# Fitting a nanobody to the strands and loops of a cupin domain

A protein surface that mixes aromatic rings, charged side chains and exposed backbone poses an awkward chemical problem. Covering its greasy parts is favorable, but every polar group buried along the way gives up water and needs a new partner. Our target, a bacterial (S)-ureidoglycine aminohydrolase cupin domain-containing protein, presents just such a surface.

The binder is a 118-residue nanobody, and each candidate is made from the running best and compared with it. All structures and binding effects here are computed, not measured.

Target sequence, possibly one domain of the full protein: MHGKNLYSSNGGQVLSGIYEVTKGRFKVIYPFHEHATVLDGEVTISDEAGNSVTYGPGDSWFCHQGEVVTWDVKDHLRKTFFVVTVDRFVTVAAQPSEPSRYQIAG

Starting nanobody: EVQLVESGGGLVQAGGSLRLSCAASGFTSIYDEFGWYRQAPGKQRVVVASIFFSGITYYPDSVKGRFTISRDNAKNTVYLQMNSLKPEDTAVYYCAKGDYGDGGKFHWGQGTQVTVSS

Predicted starting complex, target first:
């Protein structure tokens, strides 16, 4: 299980909970504003400019909705999160006959 | 490798209900979103419901109040409950998955036909 919501409001626009991530490297297009704190494990988060920070237990980060980052989880990550989604801009733009903003250029 | 398999389509009279299912396999992402799209003959494929991993949902006005998307993470399955069906809802319905945690890759199922007779 990747996550558990402990609170949800405003049609799910404001959420809080605990999330677990297994080992992996992820290119994340942030779907919401997120404040998160590591409970266990670690994650290295890199931005497109090459800045990179490793977060371990007790460390927090904030990522803005629409931000593109890379997560590198060497073993596992367990975190708390608090997220706010402002204007649902990502999903409704994806159409099968058009380039998607999710689509990775080859 | 992501695979999405829809089921539950069929023929139903106007005013009736159907529940579509989408079984997902072959993938893990830290932020995903499932959607149901439909395509009527001669028209573009359009979203009718979506749900984030967090539970946030979206519905266009044309189906709001009649359609409900839900997900069962233990079964890796997404559902679309369609109530008060109208002939205008007749279409091929597709399950889709967007992966915000995989550079925005988007995956489609093969579709299931829903036909609403008057």
């Amino acid at each position: 299980m990747h996550g558990k919501n402990l609170y949800s409001s405003n049609g799910g626009q404001v959420l809080s909970g605990i999330y677990e991530v297994t080992k992996g490297r992820f290119k994340v297009i942030y779907p919401f504003h997120e404040h998160a704190t590591v409970l266990d494990g670690e994650v290295t988060i890199s931005d497109e400019a090459g800045n990179s920070v490793t977060y371990g237990p007790g460390d927090s980060w904030f990522c803005h909705q629409g931000e593109v980052v890379t997560w590198d989880v060497k073993d596992h990550l367990r975190k708390t999160f608090f997220v706010v989604t402002v204007d649902r801009f990502v999903t409704v733009a994806a159409q099968p006959s058009e380039p998607s903003r999710y689509q990775i250029a080859g | 490798e992501v695979q999405l398999v829809e089921s539950g389509g069929g023929l139903v009279q106007a005013g009736g209900s159907l529940r579509l299912s989408c079984a997902a396999s072959g993938f893990t992402s830290i932020y995903d979103e499932f959607g149901w799209y439909r395509q009527a003959p001669g028209k573009q494929r359009v979203v009718v419901a979506s749900i984030f991993f967090s539970g946030i949902t979206y519905y266009p006005d044309s189906v709001k109040g009649r359609f409900t998307i839900s997900r069962d993470n233990a079964k890796n399955t997404v559902y679309l409950q369609m109530n008060s069906l109208k002939p205008e809802d007749t279409a091929v319905y597709y399950c889709a998955k967007g992966d915000y945690g995989d550079g925005g890759k988007f995956h489609w199922g093969q579709g299931t036909q829903v036909t609403v007779s008057s």

Numbering is sequential along each chain and follows no antibody scheme. CDR1, CDR2 and CDR3 are the nanobody's variable loops.

## 1. S29F, I51G and Y100D

The binder's Ser29 (CDR1) and Ile51 (CDR2) have no lasting contact with the target. Its Tyr100 (CDR3) pairs backbones with target Ile29, rests against Ile29 and Pro31, and hydrogen-bonds to Thr91.

Introduced together, these mutations are predicted to impair binding. No reliable bound structure emerges. Losing the tyrosine ring is a plausible cause, but the three effects cannot be separated.

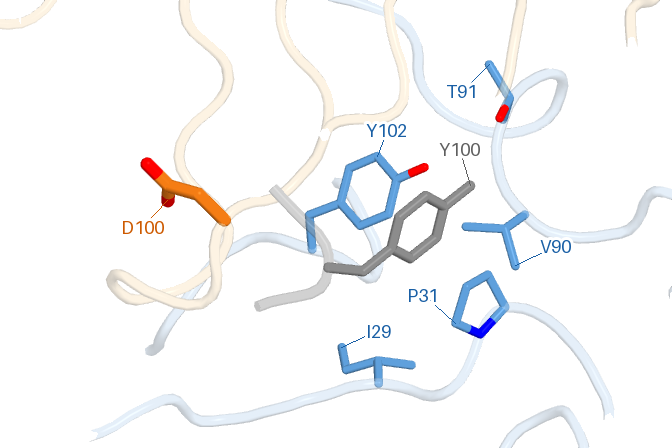
Y100D laid onto the earlier pose near target Ile29, Pro31 and Thr91, with the old side chain gray, the new one orange and target residues blue. Each close-up shows one of several predicted models, with close polar atoms joined by dashes; the text goes by what most predictions agree on, which may be fewer bonds.

## 2. T28V

Thr28, in the binder's CDR1, has no regular partner on the target.

Predicted affinity after T28V stands above that of the running best, so the mutation is carried forward. Valine only grazes target Met1, but the pose shifts. Binder Ser29 and Ile30 now lean on target Tyr19, and Ile30 gains target Phe32 while losing Phe26, Trp71 and a backbone hydrogen bond to Tyr19. The benefit is probably indirect.

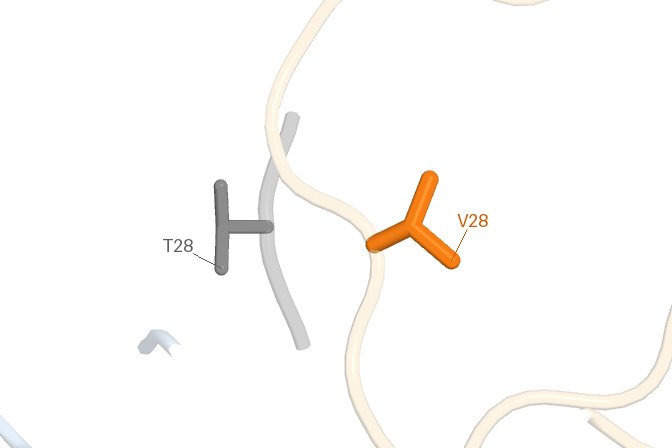
T28V, with the old binder laid onto the new pose and no target residue close enough to draw.

## 3. Y100G

Binder Tyr100 now lies against target Ile29 and Tyr102, still pairing backbones with Ile29.

For the Y100G variant, the computed strength of binding shrinks, and its placement becomes uncertain. Glycine can make the same backbone bond, so the likely losses are the ring's packing surface and some loop stiffness.

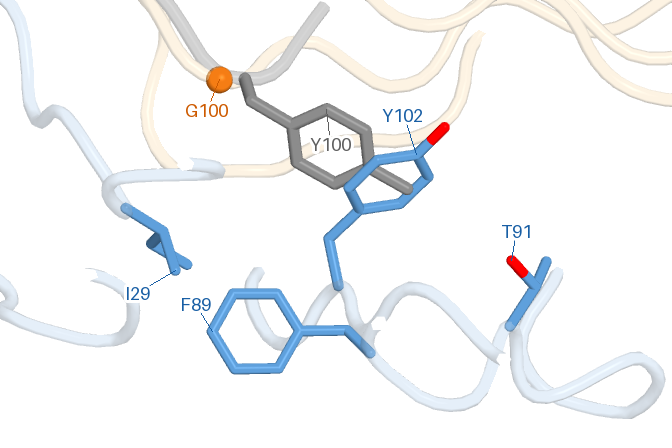
Y100G with target Ile29, Phe89, Thr91 and Tyr102.

## 4. G103R, G104A and K105G

In the binder's CDR3, Gly103 shares a backbone hydrogen bond with target Lys27, Gly104 brushes target Ile29, and Lys105 has no consistent contact.

The modelled complex bearing these mutations is likely looser than with the running best, and has no dependable geometry. Side chains in place of the glycines may strain the loop, though K105G could also contribute.

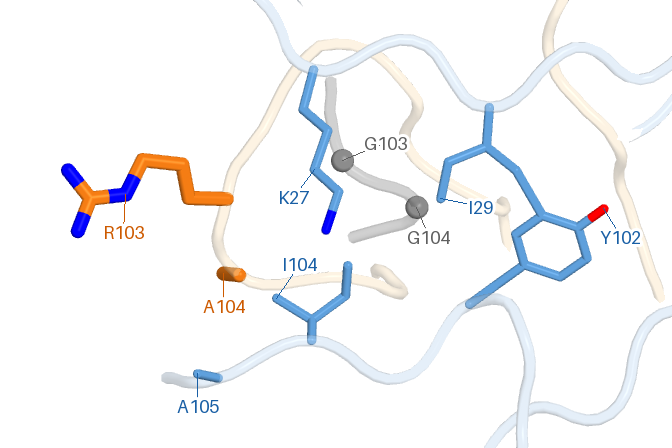
G103R and G104A laid onto the earlier pose near target Lys27, Ile29 and Tyr102.

## 5. S29W

The binder's small Ser29 sits against target Tyr19.

With S29W, the predicted association seems to deteriorate. The variant finds no convincing pose, perhaps because the indole ring is too bulky here. That would also fit candidate 1, which included phenylalanine at this position.

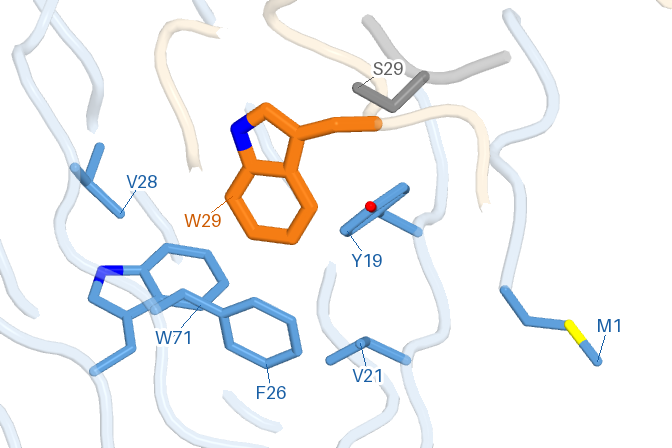
S29W with target Tyr19, Val21, Phe26 and Trp71.

## 6. E33D

Glu33, in the binder's CDR1, touches target Thr91 and hydrogen-bonds to it.

With E33D, the binder is expected to bind much less tightly, and its contacts cannot be assigned. Aspartate keeps the charge but is one methylene shorter, which suggests that reach or geometry matters here.

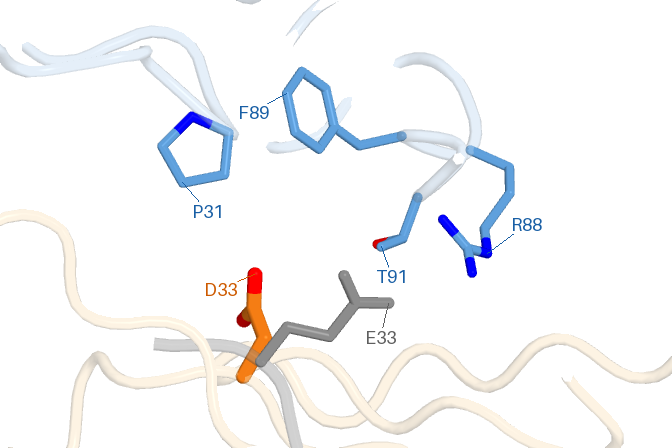
E33D laid onto the earlier pose near target Pro31, Arg88, Phe89 and Thr91.

## 7. F52K

Phe52, in the binder's CDR2, nestles against target Pro31 and Phe89.

When introduced into this binder, F52K is predicted to impair binding, leaving no well-defined complex. A flexible, charged lysine is probably a poor substitute for a flat ring beside these nonpolar partners.

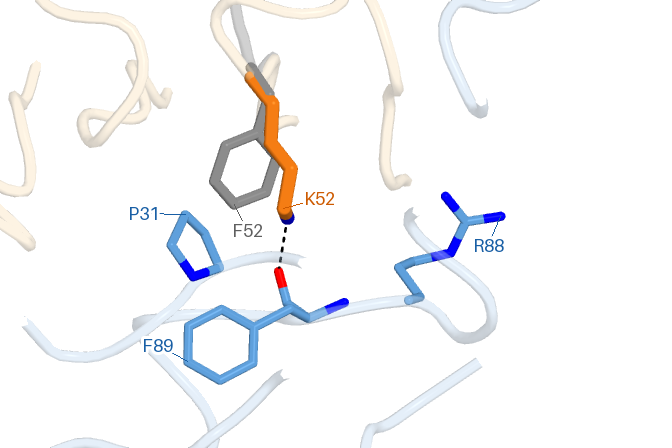
F52K with target Pro31, Arg88 and Phe89.

## 8. S54G

Binder Ser54, also in CDR2, touches target Gly12 and hydrogen-bonds to its backbone.

Computed affinity after S54G stands about level with that of the running best, and serine stays. The glycine bonds to Gly12 through its own backbone, while binder Ile56 gains a backbone bond to target Gly11. These may compensate for the missing hydroxyl.

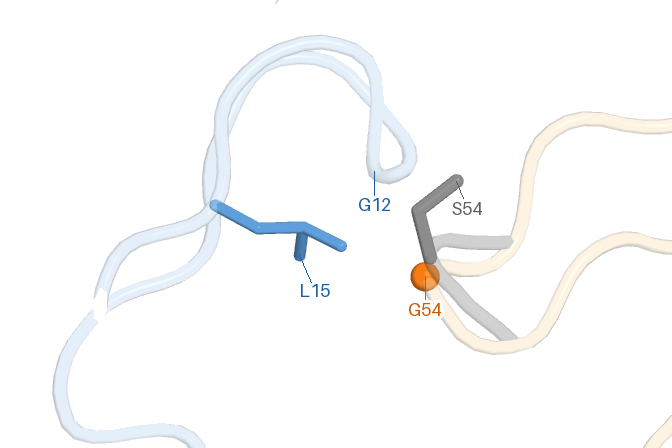
S54G with target Gly12 and Leu15.

## 9. G101L

Gly101, in the binder's CDR3, only skims target Met1, Phe26, Lys27 and Val28.

For the G101L variant, the predicted strength of binding grows greatly, making it the running best. Leucine settles against target Met1, Tyr19, Val28 and Trp71, and pairs backbones with Lys27. It appears to fill a hydrophobic space that glycine left empty.

In the binder's framework, Tyr37 and Arg45 gain hydrogen bonds to the backbones of target Thr91 and Ala94, respectively. Some CDR1 contacts lapse, including the bond from binder Glu33 to target Thr91, although Glu33 now touches target Val90.

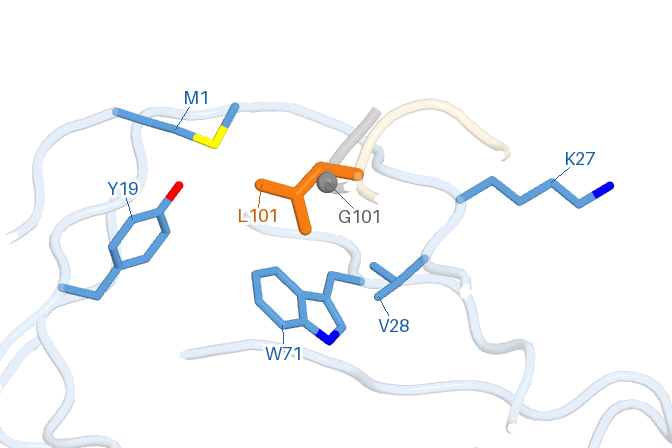
G101L with target Met1, Tyr19, Lys27, Val28 and Trp71.

## 10. F52L

Binder Phe52 still rests on target Pro31 and Phe89.

The modelled complex bearing F52L is likely far looser than with the running best. Leucine scarcely reaches target Thr85 and Phe89 and misses Pro31. The binder gains contacts with target Ala93, but loses packing at Val90 and a backbone bond to Ala94. Taken with F52K, this suggests that the position needs a broad ring as well as hydrophobicity.

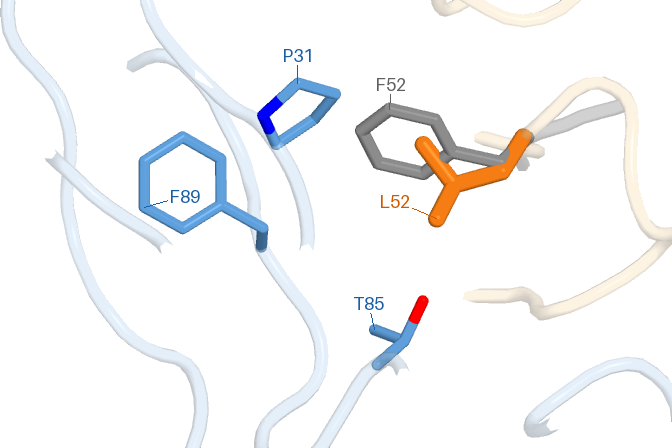
F52L with target Pro31, Thr85 and Phe89.

## 11. F27T, G98I and G104K

The binder's Phe27 (CDR1) lies against target Met1 and His2. In CDR3, Gly98 has no stable contact, and the backbone of Gly104 hydrogen-bonds to target Ser100.

With these mutations, the predicted association seems to improve, and all three are carried forward. Thr27 still meets target His2, Ile98 stays clear of the target, and Lys104 lies along target Phe89 and hydrogen-bonds to Thr91. Meanwhile, binder Tyr100 loses its bond to Thr91, and Leu101 leaves target Met1. The lysine's contacts offer a possible explanation, but no variant isolates them.

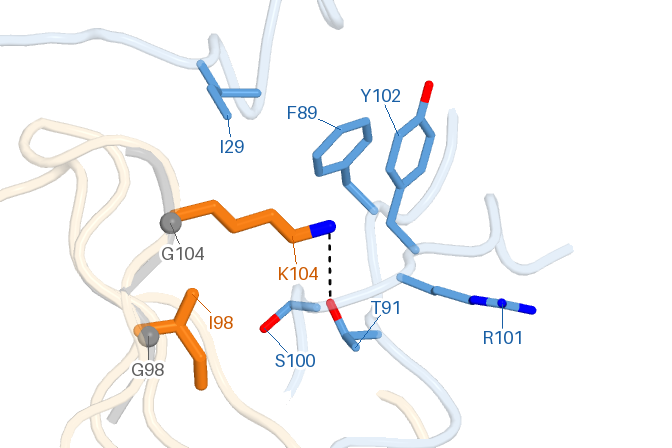
G104K and G98I with target Ile29, Phe89, Thr91 and Ser100.

## 12. F52L, I56A and Y100L

Binder Phe52 touches target Pro31, while Ile56 (CDR2) fits among target Gly12, Gln13, Thr85 and Arg88. Binder Tyr100 covers target Ile29, Pro31 and Phe89, hydrogen-bonding to the backbones of Ile29 and Phe89.

With this combination, the binder is expected to bind far less tightly, and no trustworthy pose remains. Each mutation shrinks a side chain, probably eroding the packing. F52L was already costly alone, so the share of the other two is unclear.

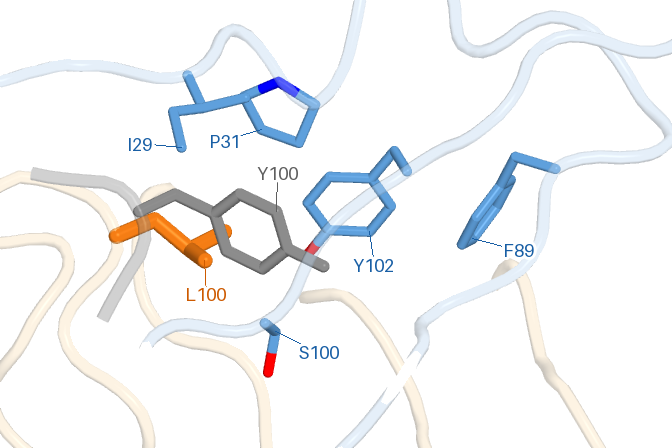
Y100L with target Ile29, Pro31 and Phe89.

## 13. F53M

Phe53, in the binder's CDR2, makes only glancing contact with target Asn5.

When introduced into this binder, F53M has essentially no effect on predicted binding, and phenylalanine stays. Methionine finds no lasting partner, but there was presumably little to lose.

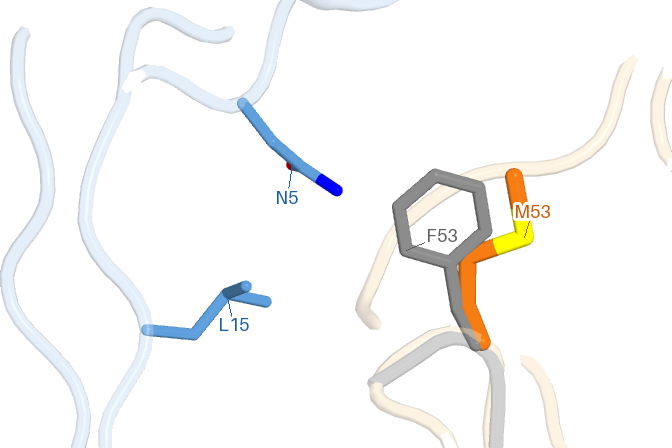
F53M with target Asn5 and Leu15.

## 14. Y100P

Binder Tyr100 pairs backbones with target Ile29, spreads over Ile29, Pro31 and Phe89, and bonds to the Phe89 backbone.

Predicted affinity after Y100P stands far below that of the running best, with no credible bound arrangement. Like the other replacements here, proline removes the aromatic ring. It also lacks a backbone NH and restricts the chain, which probably disrupts pairing with the target strand.

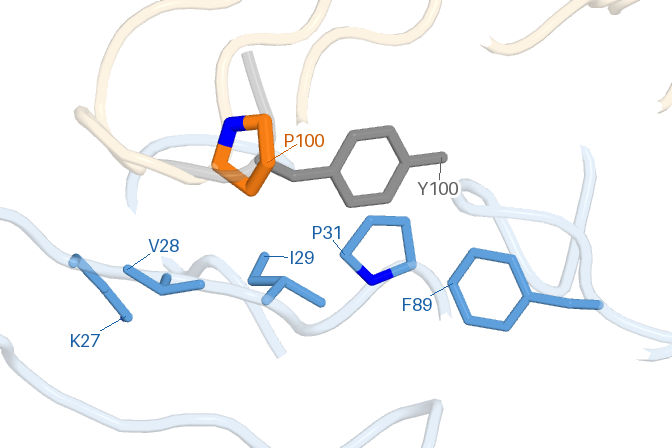
Y100P with target Lys27, Val28, Ile29, Pro31 and Phe89.

## 15. T27N

Binder Thr27 sits against target His2.

For the T27N variant, the computed strength of binding persists at about the same level, and threonine stays. Asparagine keeps no regular contact, suggesting that touching His2 contributes little.

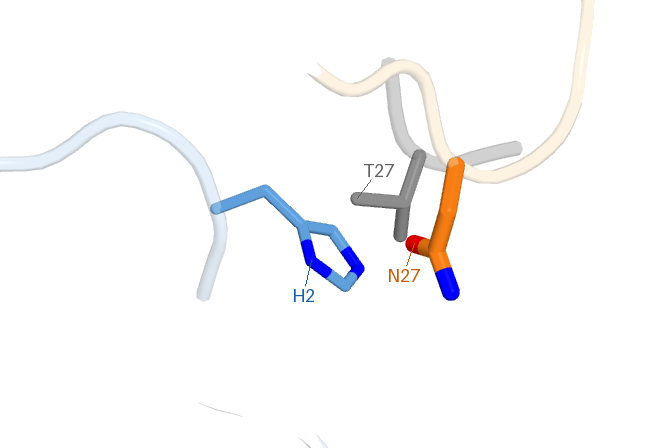
T27N with target His2.

## 16. Y31I

Tyr31, in the binder's CDR1, is surrounded by target Tyr19, Phe32, Glu34 and Trp71, and hydrogen-bonds to Glu34 and Lys79.

The modelled complex bearing Y31I is likely much looser than with the running best. Isoleucine retains only target Phe32, and the pose shifts, rearranging the contacts of binder Thr27, Ile30 and Phe53. Tyrosine probably suits this spot because its ring meets the aromatics while its hydroxyl satisfies the charged groups.

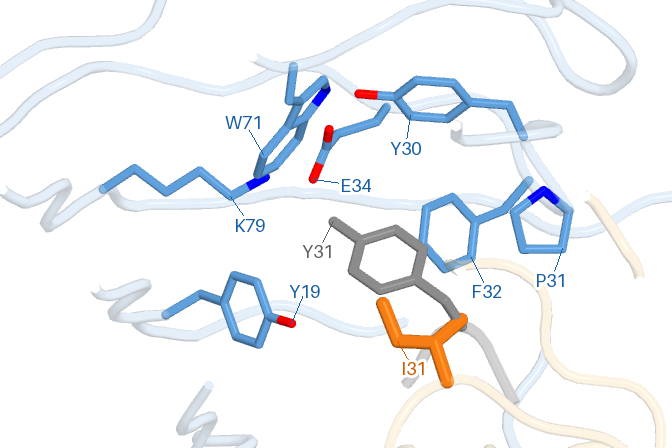
Y31I with target Tyr19, Phe32, Glu34, Trp71 and Lys79.

## What this target wants from a binder

The overall best is candidate 11, which carries F27T, T28V, G98I, G101L and G104K. It is predicted to bind far better than the start, through a confidently modelled interface.

Final sequence: EVQLVESGGGLVQAGGSLRLSCAASGTVSIYDEFGWYRQAPGKQRVVVASIFFSGITYYPDSVKGRFTISRDNAKNTVYLQMNSLKPEDTAVYYCAKIDYLDGKKFHWGQGTQVTVSS

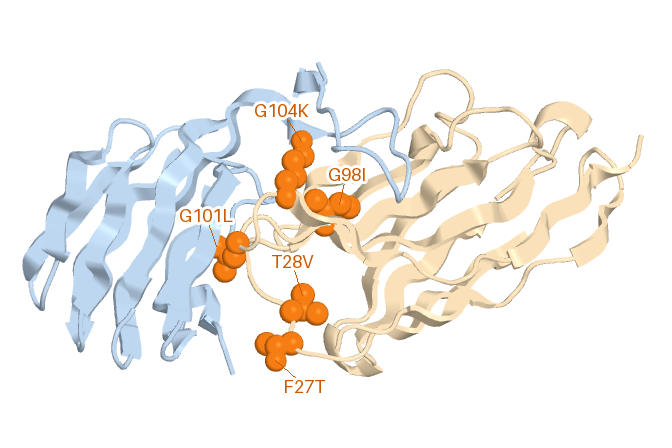
The whole final complex, with the target pale blue, the binder pale orange and side chains that differ from the start as orange spheres.

The predictions favor aromatic residues at three binder positions: Tyr31 for the mixed aromatic and charged patch around target Trp71, Glu34 and Lys79; Phe52 against target Pro31; and Tyr100 across target Ile29, Pro31 and Phe89. They also favor a hydrophobic side chain at binder position 101, where leucine ends up against target Phe26, Val28 and Trp71. Glutamate is preferred to aspartate at binder position 33, though the final contacts do not explain why.

In the favored pose, the backbone of binder residues 100 to 103 pairs with target Lys27 and Ile29. Binder Ile56 and Lys104, with framework residues including Tyr37, Arg45, Val47 and Trp108, extend the interface along target Arg88 to Pro96, although their individual contributions are untested. Binder positions 27, 53 and 54 tolerate the replacements tried.

The predictions argue against removing the three key rings, shortening binder Glu33, placing tryptophan at binder position 29, or putting proline at position 100, where CDR3 pairs with the target's backbone.